# Designing a minibinder for bat ARL16

The target is ADP ribosylation factor like GTPase 16 (ARL16) from the bat Myotis myotis. The site is a β-strand and the helices on either side of it.

Target sequence, possibly one domain of the protein: MGPIWPSYYGNCRSLLFMIDASNPTQLSAACAQLLGLLSAEPLAEAQVLILFNKTDLSCYMTVEEMKSLIRLPDIIACAKQNITVADISARTGTGLTQVLRWLQDTHGAG

Starting minibinder, 63 residues long: MFKLVKLEEERLDDGEYLYVYAIKDENGKKPYLLVVQAVSESEEEVEEALRMIEKIANEIEAQ

Structure prediction before any mutation:
């Protein structure tokens, strides 16, 4: 997809990237997709929220271990975008207050 | 009002799926609010999570 970006990228001010925290086997693919998006020129000035979803489900790897495995702090430090991270469970509603606050901060001025 | 719209479903090299949605202004006068990408085994679970976020976006707009 490199030199030809979907047309909807050009209108995007905010990017939300969701990672399934209950399934670490998909973490490598998710990381590759995230890095590709952060490198996309039309998204270079987007506000980014990374969501680790399904934190209510038991998993052999903690969310913090997943963040360490993909070197998330390094990704954030090197990215052009302002990146926020939230751990959520859409099923139980945990963490959604942080999502609301992020949306208000990035879009509230309208 | 903002609406959740599925934009793309892509099979990745490893056989996994990437789902791309937008939460966009139904009237088309506002920029896209969000572009969401997820890697998941279940599209239904991705949509469930995004429906909650759609609801939040509309609650903010209504204020």
């Amino acid at each position: 997809m490199g030199p030809i970006w979907p047309s909807y990228y050009g209108n995007c001010r905010s990017l939300l990237f969701m990672i399934d925290a209950s399934n670490p086997t998909q973490l490598s693919a998710a990381c590759a997709q995230l890095l590709g998006l952060l490198s996309a020129e039309p998204l270079a000035e987007a506000q980014v929220l990374i969501l680790f979803n399904k934190t209510d489900l038991s998993c052999y790897m903690t969310v913090e271990e997943m963040k360490s495995l993909i070197r998330l702090p390094d990704i954030i430090a090197c990215a052009k975008q302002n990146i926020t991270v939230a751990d959520i469970s859409a099923r139980t509603g945990t963490g959604l207050t942080q999502v609301l606050r992020w949306l208000q901060d990035t879009h509230g001025a309208g | 009002m903002f609406k959740l719209v599925k934009l793309e479903e892509e099979r990745l090299d490893d056989g996994e799926y990437l789902y791309v949605y937008a939460i966009k202004d139904e009237n088309g006068k506002k920029p896209y609010l969000l572009v969401v990408q997820a890697v998941s085994e279940s599209e239904e679970e991705v949509e469930e999570a995004l429906r909650m976020i759609e609801k939040i976006a509309n609650e903010i707009e209504a204020q």

The binder's third strand pairs with the target strand running from Ser14 to Met18, and its helix lies against target Leu96, Leu100 and Leu103. Each round makes substitutions in the best design so far, called the reference. However plausible they look, all structures and binding effects here are computed, not measured.

## Round 1: L34R+S40L

Q: Does L34R+S40L leave binding intact?

A: No, it impairs predicted binding. Binder Leu34 nestles against target Ser14, Leu15, Leu16 and Trp102. Arginine leaves the tryptophan and hydrogen-bonds to target Tyr9, while binder Leu40 finds no lasting partner. A charge in greasy surroundings is the likely problem, though the pair isn't separated.

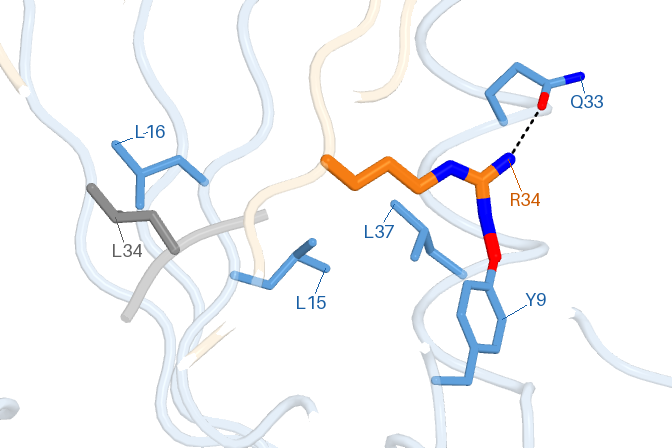
L34R near target Tyr9, Leu15 and Leu16, with the old binder overlaid on the new pose (old side chain gray, new orange, target residues blue). Throughout, dashed lines are the polar contacts of just the one model drawn; the text counts only contacts that most of the models share.

## Round 2: L12M+V20Q

Q: Would L12M+V20Q disrupt binding to the target?

A: No, modelled binding looks undisturbed, and the reference stays. Binder Met12 settles against target Ala29, while Gln20 only grazes the target Tyr8 that valine leaned on. A small gain and a small loss may cancel.

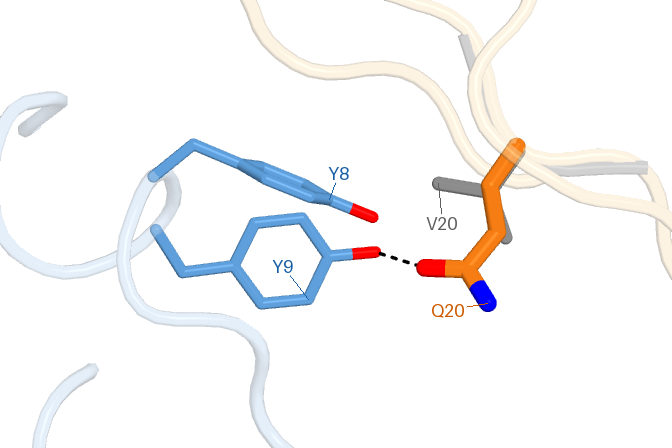
V20Q beside target Tyr8 and Tyr9.

## Round 3: A49T

Q: Is the effect of A49T on affinity positive, negative, or null?

A: About null, by prediction. Binder Thr49 keeps alanine's contact with target Met18, reaches Ala90 and hydrogen-bonds to Asn53. The added contacts bring no clear benefit, so the reference is unchanged.

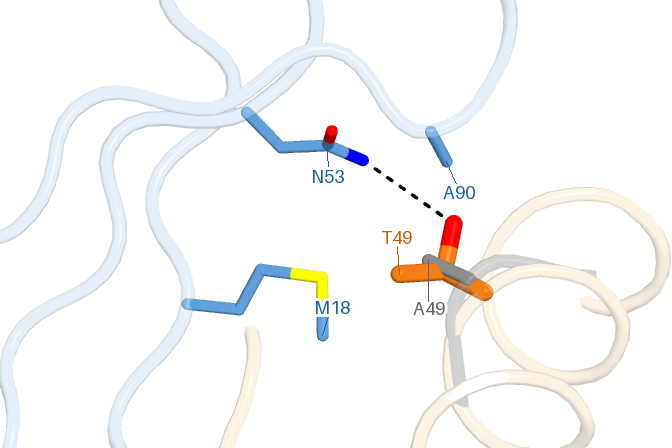
A49T with target Met18, Asn53 and Ala90.

## Round 4: V20A+A38I+V39I+I53L

Q: Is V20A+A38I+V39I+I53L a gain or a loss for binding?

A: Seemingly a loss, as computed. Binder Ala20 no longer reaches target Tyr8, and Ile38 takes over target Ala29 and Ala30 from position 39. Binder Leu53 meets target Val99 in place of Leu16. Uncovering Tyr8 and Leu16 may matter, but no single substitution can be blamed.

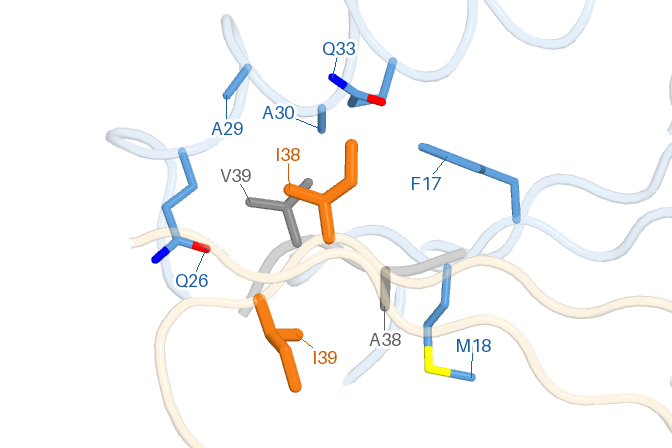
A38I+V39I near target Gln26, Ala29, Ala30 and Gln33.

## Round 5: E16R+Q37D

Q: Does binding survive E16R+Q37D intact?

A: No, it is predicted to weaken. Binder Arg16 still touches target Gln26. Asp37, however, loses glutamine's backbone hydrogen bonds to target Leu16 and Met18, along with its contacts to Phe17 and Leu37. Aspartate is charged and a poor strand former, which may loosen the pairing.

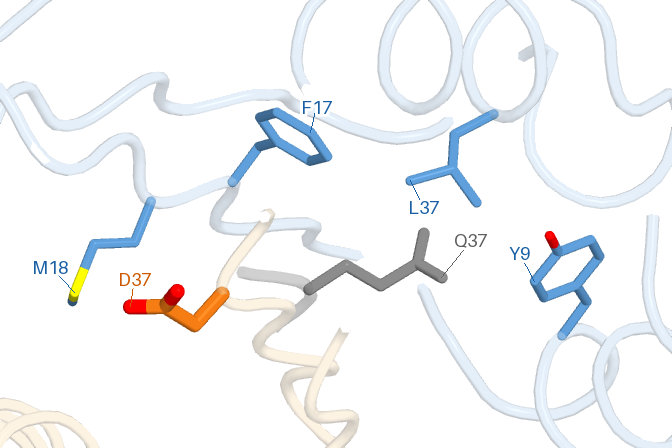
Q37D near target Phe17, Met18 and Leu37.

## Round 6: K30I+I56L

Q: Would K30I+I56L disrupt binding?

A: No, it enhances predicted binding and becomes the reference. Binder Leu56 touches target Leu96, Val99 and Leu100, where isoleucine met Leu100 and Leu103. Binder Ile30 just brushes target Cys12.

The pose also shifts, sliding the strand pairing by two residues. Binder Leu33 now makes the backbone bonds to target Ser14 and Leu16, and binder Val35 those to Leu16 and Met18. Binder Pro31 adds one to target Ser14. This new register may explain the gain, and either substitution could be behind it.

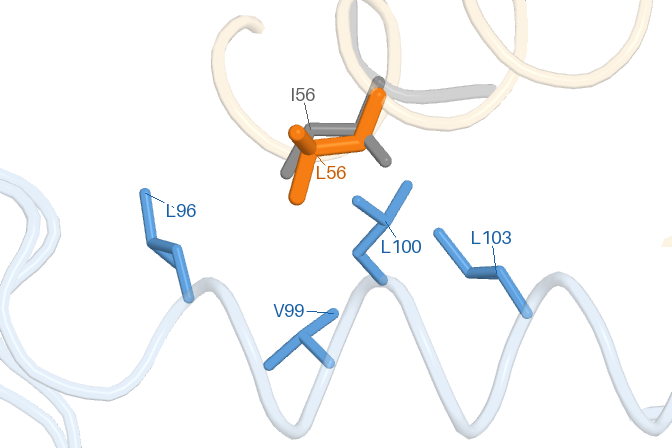
I56L with target Leu96, Val99, Leu100 and Leu103.

## Round 7: L33Y+V35W+I60V+E61L

Q: Is L33Y+V35W+I60V+E61L positive, negative, or null for affinity?

A: Negative, in the prediction. Binder Tyr33 loses leucine's backbone bonds to target Ser14 and Leu16, and Trp35 takes them over, returning the strand to its earlier register. Binder Val60 covers less of the target helix, while Leu61 meets target Leu103. The aromatic rings may be too bulky for the reference's pairing.

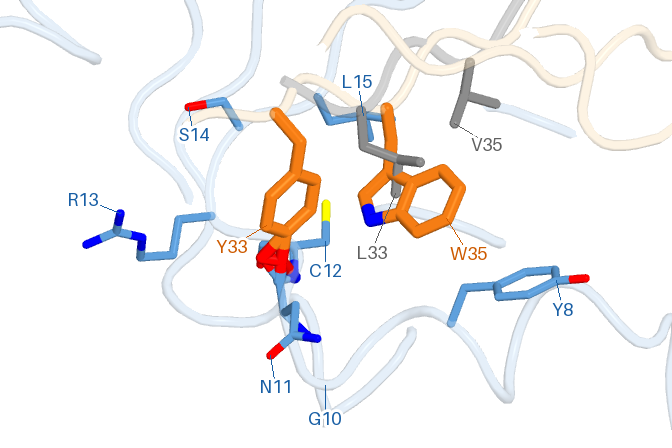
L33Y+V35W near target Tyr8, Asn11, Cys12 and Leu15, with the old binder overlaid on the new pose.

## Round 8: L7I+V20I+A57L+I60L

Q: Would you call L7I+V20I+A57L+I60L a gain or a loss?

A: Seemingly neither: a predicted wash, and not kept. Binder position 7 trades target Tyr9 for Tyr8, and position 20 lets go of target Trp5. Binder Leu57 gains a firmer hold on target Leu103, while Leu60 loses target His107. These hydrophobic swaps appear mostly to redistribute contact.

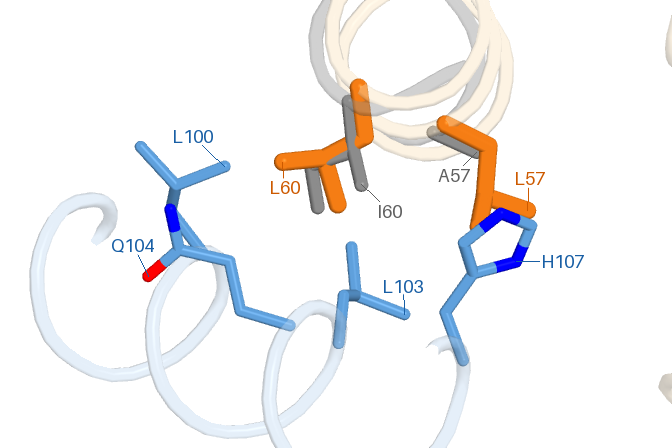
A57L+I60L facing target Leu100, Leu103, Gln104 and His107.

## Round 9: E16I+A49T

Q: Does E16I+A49T leave binding intact?

A: Yes, and it improves modelled binding, so both carry forward. Binder Ile16 rests on target Gln26 as glutamate did, and Thr49 fits against target Met18 and Ala90, which alanine hardly reached. Binder Gln37 also gains hydrogen bonds to target Gln26. A49T alone was neutral in round 3, which hints at Ile16, but that was a different pose, so the credit remains open.

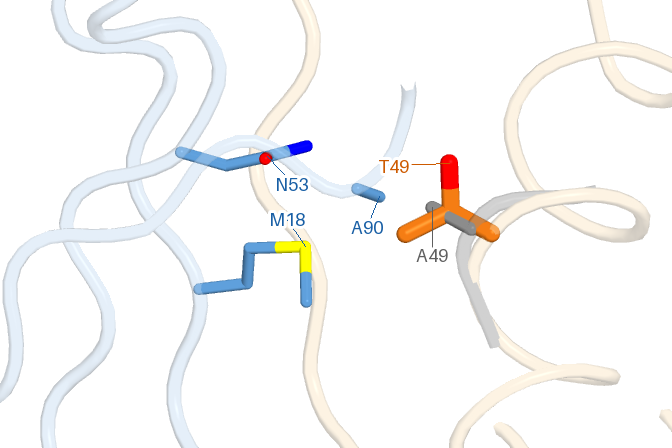
A49T beside target Met18, Asn53 and Ala90.

## Round 10: I60V

Q: Would I60V disrupt binding to the target?

A: No, binding is predicted to improve, giving a new reference. Binder Val60 gives up target Leu100 but keeps Leu103, Gln104 and His107. Elsewhere, binder Ile30 gains a backbone bond to target Cys12. The smaller side chain may let the helix sit more comfortably. I60V was also in round 7's losing set, a reminder that a group's result need not apply to each member.

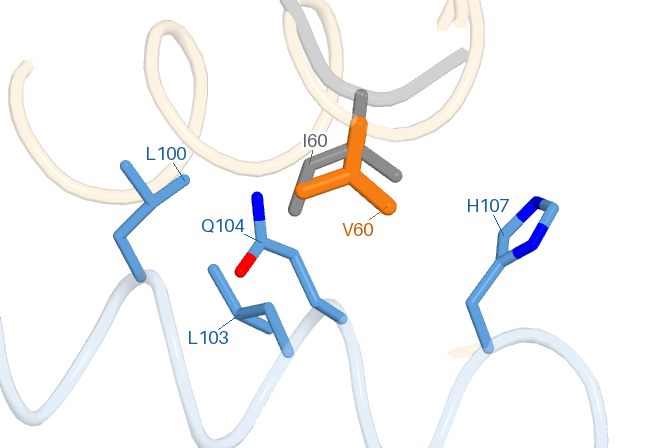
I60V with target Leu100, Leu103, Gln104 and His107.

## Round 11: L12I+Q37P+V39S+S42N

Q: Is the effect of L12I+Q37P+V39S+S42N positive, negative, or null?

A: Positive for computed affinity, and all four join the reference. Binder Ile12 touches target Ala29 as well as Gln33. Pro37 gives up glutamine's hydrogen bonds to target Met18, Gln26 and Ala30, and lies against Phe17 and Ala30. Binder Ser39 loses most of valine's contact with the target, and Asn42 skims target Asp20 and Lys54.

Binder Glu41 also no longer sits close to the like-charged target Asp20. Better nonpolar fit and less repulsion may together outweigh the lost bonds.

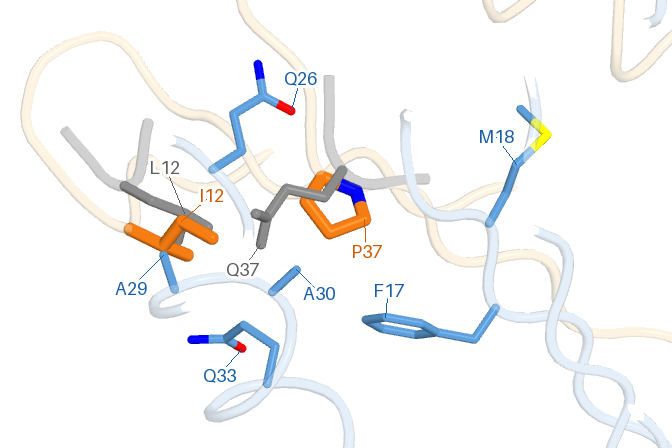
L12I+Q37P near target Phe17, Ala29, Ala30 and Gln33.

## Round 12: P31R

Q: In your view, is P31R a gain or a loss?

A: Seemingly neither for predicted binding, so proline stays. Binder Arg31 exchanges proline's backbone bond with target Ser14 for a hydrogen bond to the backbone of target His107, apparently an even trade.

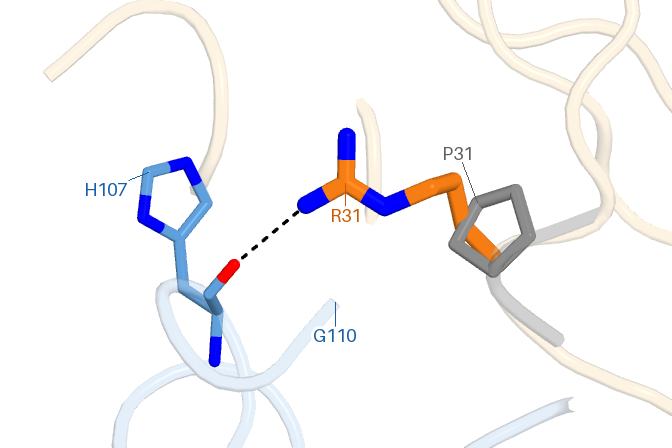
P31R near target His107 and Gly110.

## Round 13: E61P

Q: Does E61P leave binding intact?

A: No, it impairs modelled binding. Binder Glu61 hydrogen-bonds to target His107, which proline only brushes. Proline also tends to distort helices, which may be why binder Leu56 loses target Leu100.

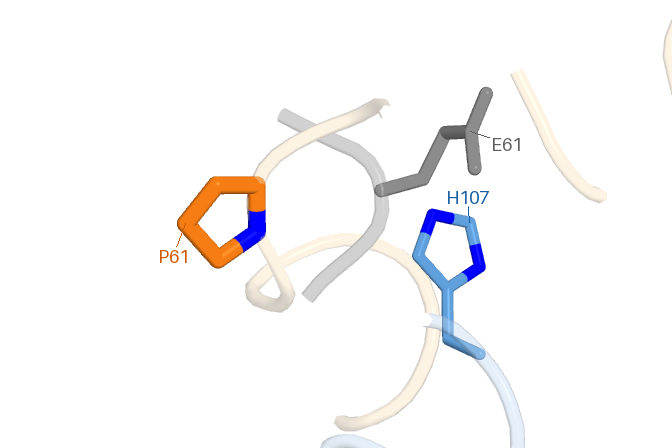
E61P beside target His107.

## Round 14: L34Y+Q63E

Q: Would L34Y+Q63E disrupt binding?

A: Yes, predicted binding is badly disrupted. Binder Tyr34 touches target Leu16 just as leucine did, and position 63 has no lasting contact either way. Binder Ile53 does lose target Leu16, so the larger ring may crowd the space between strand and helix. The contacts alone don't explain so large a drop.

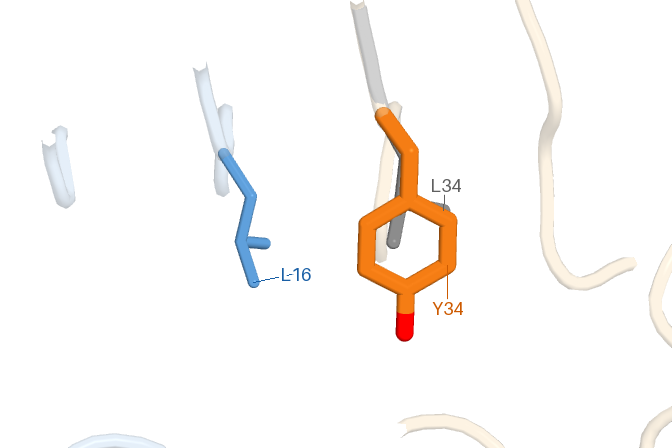
L34Y beside target Leu16.

## Round 15: I16T+V35I

Q: Is I16T+V35I positive, negative, or null for affinity?

A: Essentially null as computed, and the reference stands. Binder Ile35 preserves valine's backbone bonds and its contacts with target Leu15, Phe17 and Leu37, as suits a similar β-branched side chain. Binder Thr16 eases away from target Gln26 at little apparent cost.

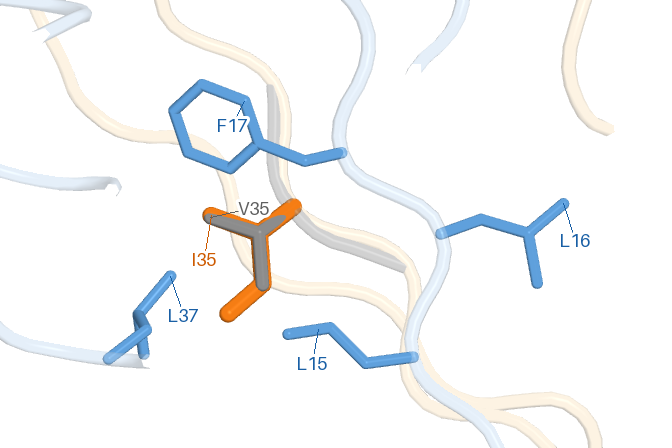
V35I with target Leu15, Leu16, Phe17 and Leu37.

## Round 16: I12P+P31I+Y32H+L34K

Q: Is the I12P+P31I+Y32H+L34K variant a gain or a loss?

A: Seemingly a large loss in predicted binding. The binder takes a different pose. Its Pro12 abandons target Ala29 and Gln33, its Ile31 lacks the bond to target Ser14, and its His32 loses tyrosine's hold on target Leu16, Trp102 and Leu103. Binder Lys34 now lies against target Tyr8 and Cys12. A proline within a strand, a smaller ring and a new charge could each contribute.

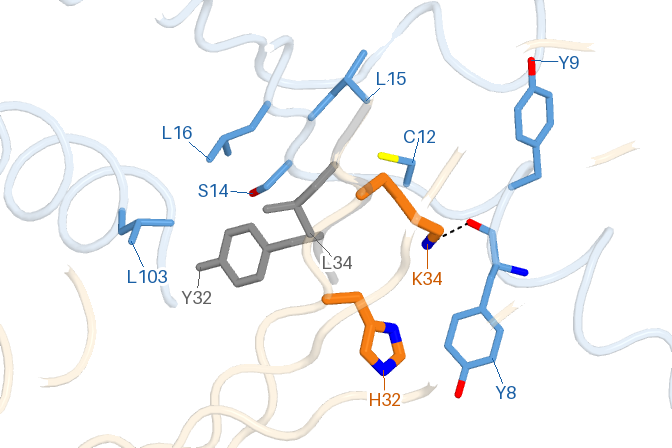
Y32H+L34K near target Tyr8, Cys12, Ser14 and Leu16.

## Round 17: T49M+V60L

Q: Does T49M+V60L leave binding intact?

A: No, it severely impairs modelled binding. Binder Met49 extends to target Ile88, and Leu60 trades target His107 for Leu100. Farther off, binder Val20 and Leu33 lose target Tyr8, and binder Tyr32 loses target Leu16. Larger side chains on the helix may pry the sheet away. Leu60 appeared in round 8's neutral set, so it may not be the main cause.

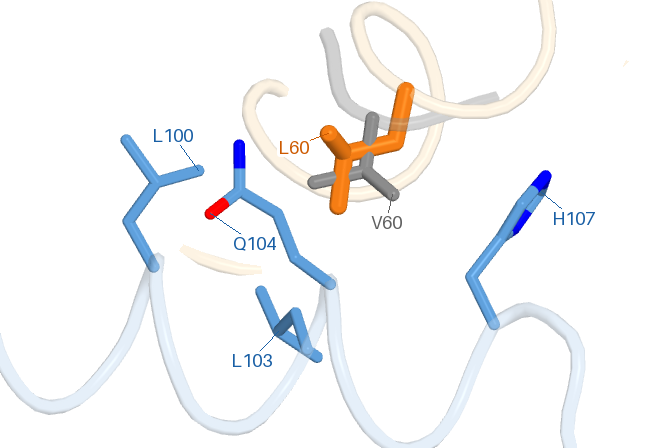
V60L with target Leu100, Leu103, Gln104 and His107.

## Round 18: L7F+L34K

Q: Would L7F+L34K disrupt binding to the target?

A: Yes, predicted binding falls sharply. Binder Phe7 stays on target Tyr8, but the pose shifts and binder Glu8 loses its hydrogen bond to that tyrosine. Binder Lys34 bonds to target Leu16 through the backbone and contacts Leu37, giving up leucine's snug fit against Leu16. This suggests again that position 34 prefers leucine, though Phe7 may share the blame.

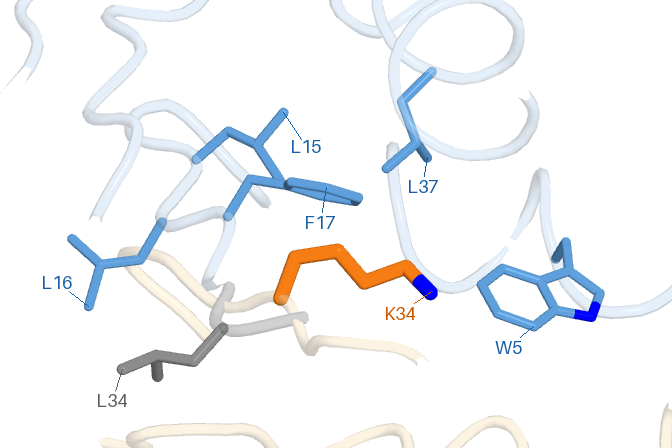
L34K near target Leu15, Leu16, Phe17 and Leu37.

## The final design

The best design is the reference from round 11, which carries L12I+E16I+K30I+Q37P+V39S+S42N+A49T+I56L+I60V. It is predicted to bind far better than the start, and its interface is modelled with confidence.

Final sequence: MFKLVKLEEERIDDGIYLYVYAIKDENGKIPYLLVVPASSENEEEVEETLRMIEKLANEVEAQ

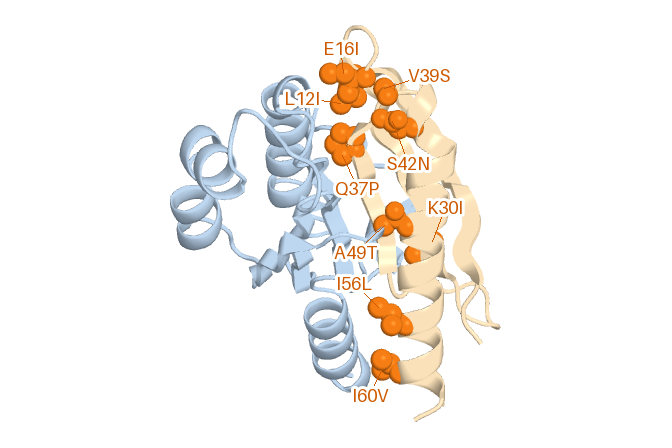
The whole final complex, with the target pale blue, the binder pale orange and side chains that differ from the start as orange spheres.

## What this target wants from a binder

The predictions favor a hydrophobic strand paired with target Ser14 to Met18. Binder Leu33 and Val35 supply the central backbone bonds, and isoleucine also seems acceptable at 35. Binder Tyr32 covers target Leu16, Trp102 and Leu103, binder Leu34 rests on Leu16, and binder Pro37 meets target Phe17 and Ala30.

On the binder's helix, they favor modest side chains: Thr49 against target Met18 and Ala90, Leu56 against Val99 and Leu100, and Val60 against Leu103, Gln104 and His107. Val60 is the only gain traced to a single substitution. Around the rim, binder Ile12 and Ile16 cover the target helix from Gln26 to Gln33, while binder Glu8, Glu45 and Glu61 make polar links to target Tyr8, Lys54 and His107, respectively.

The predictions disfavor a charged or aromatic residue at binder position 34: every such variant fares worse, although each includes other changes. They also count against proline at 61 and, with the same caution about grouped substitutions, against aromatic rings at 33 and 35, aspartate at 37, and enlarging Thr49 and Val60 together.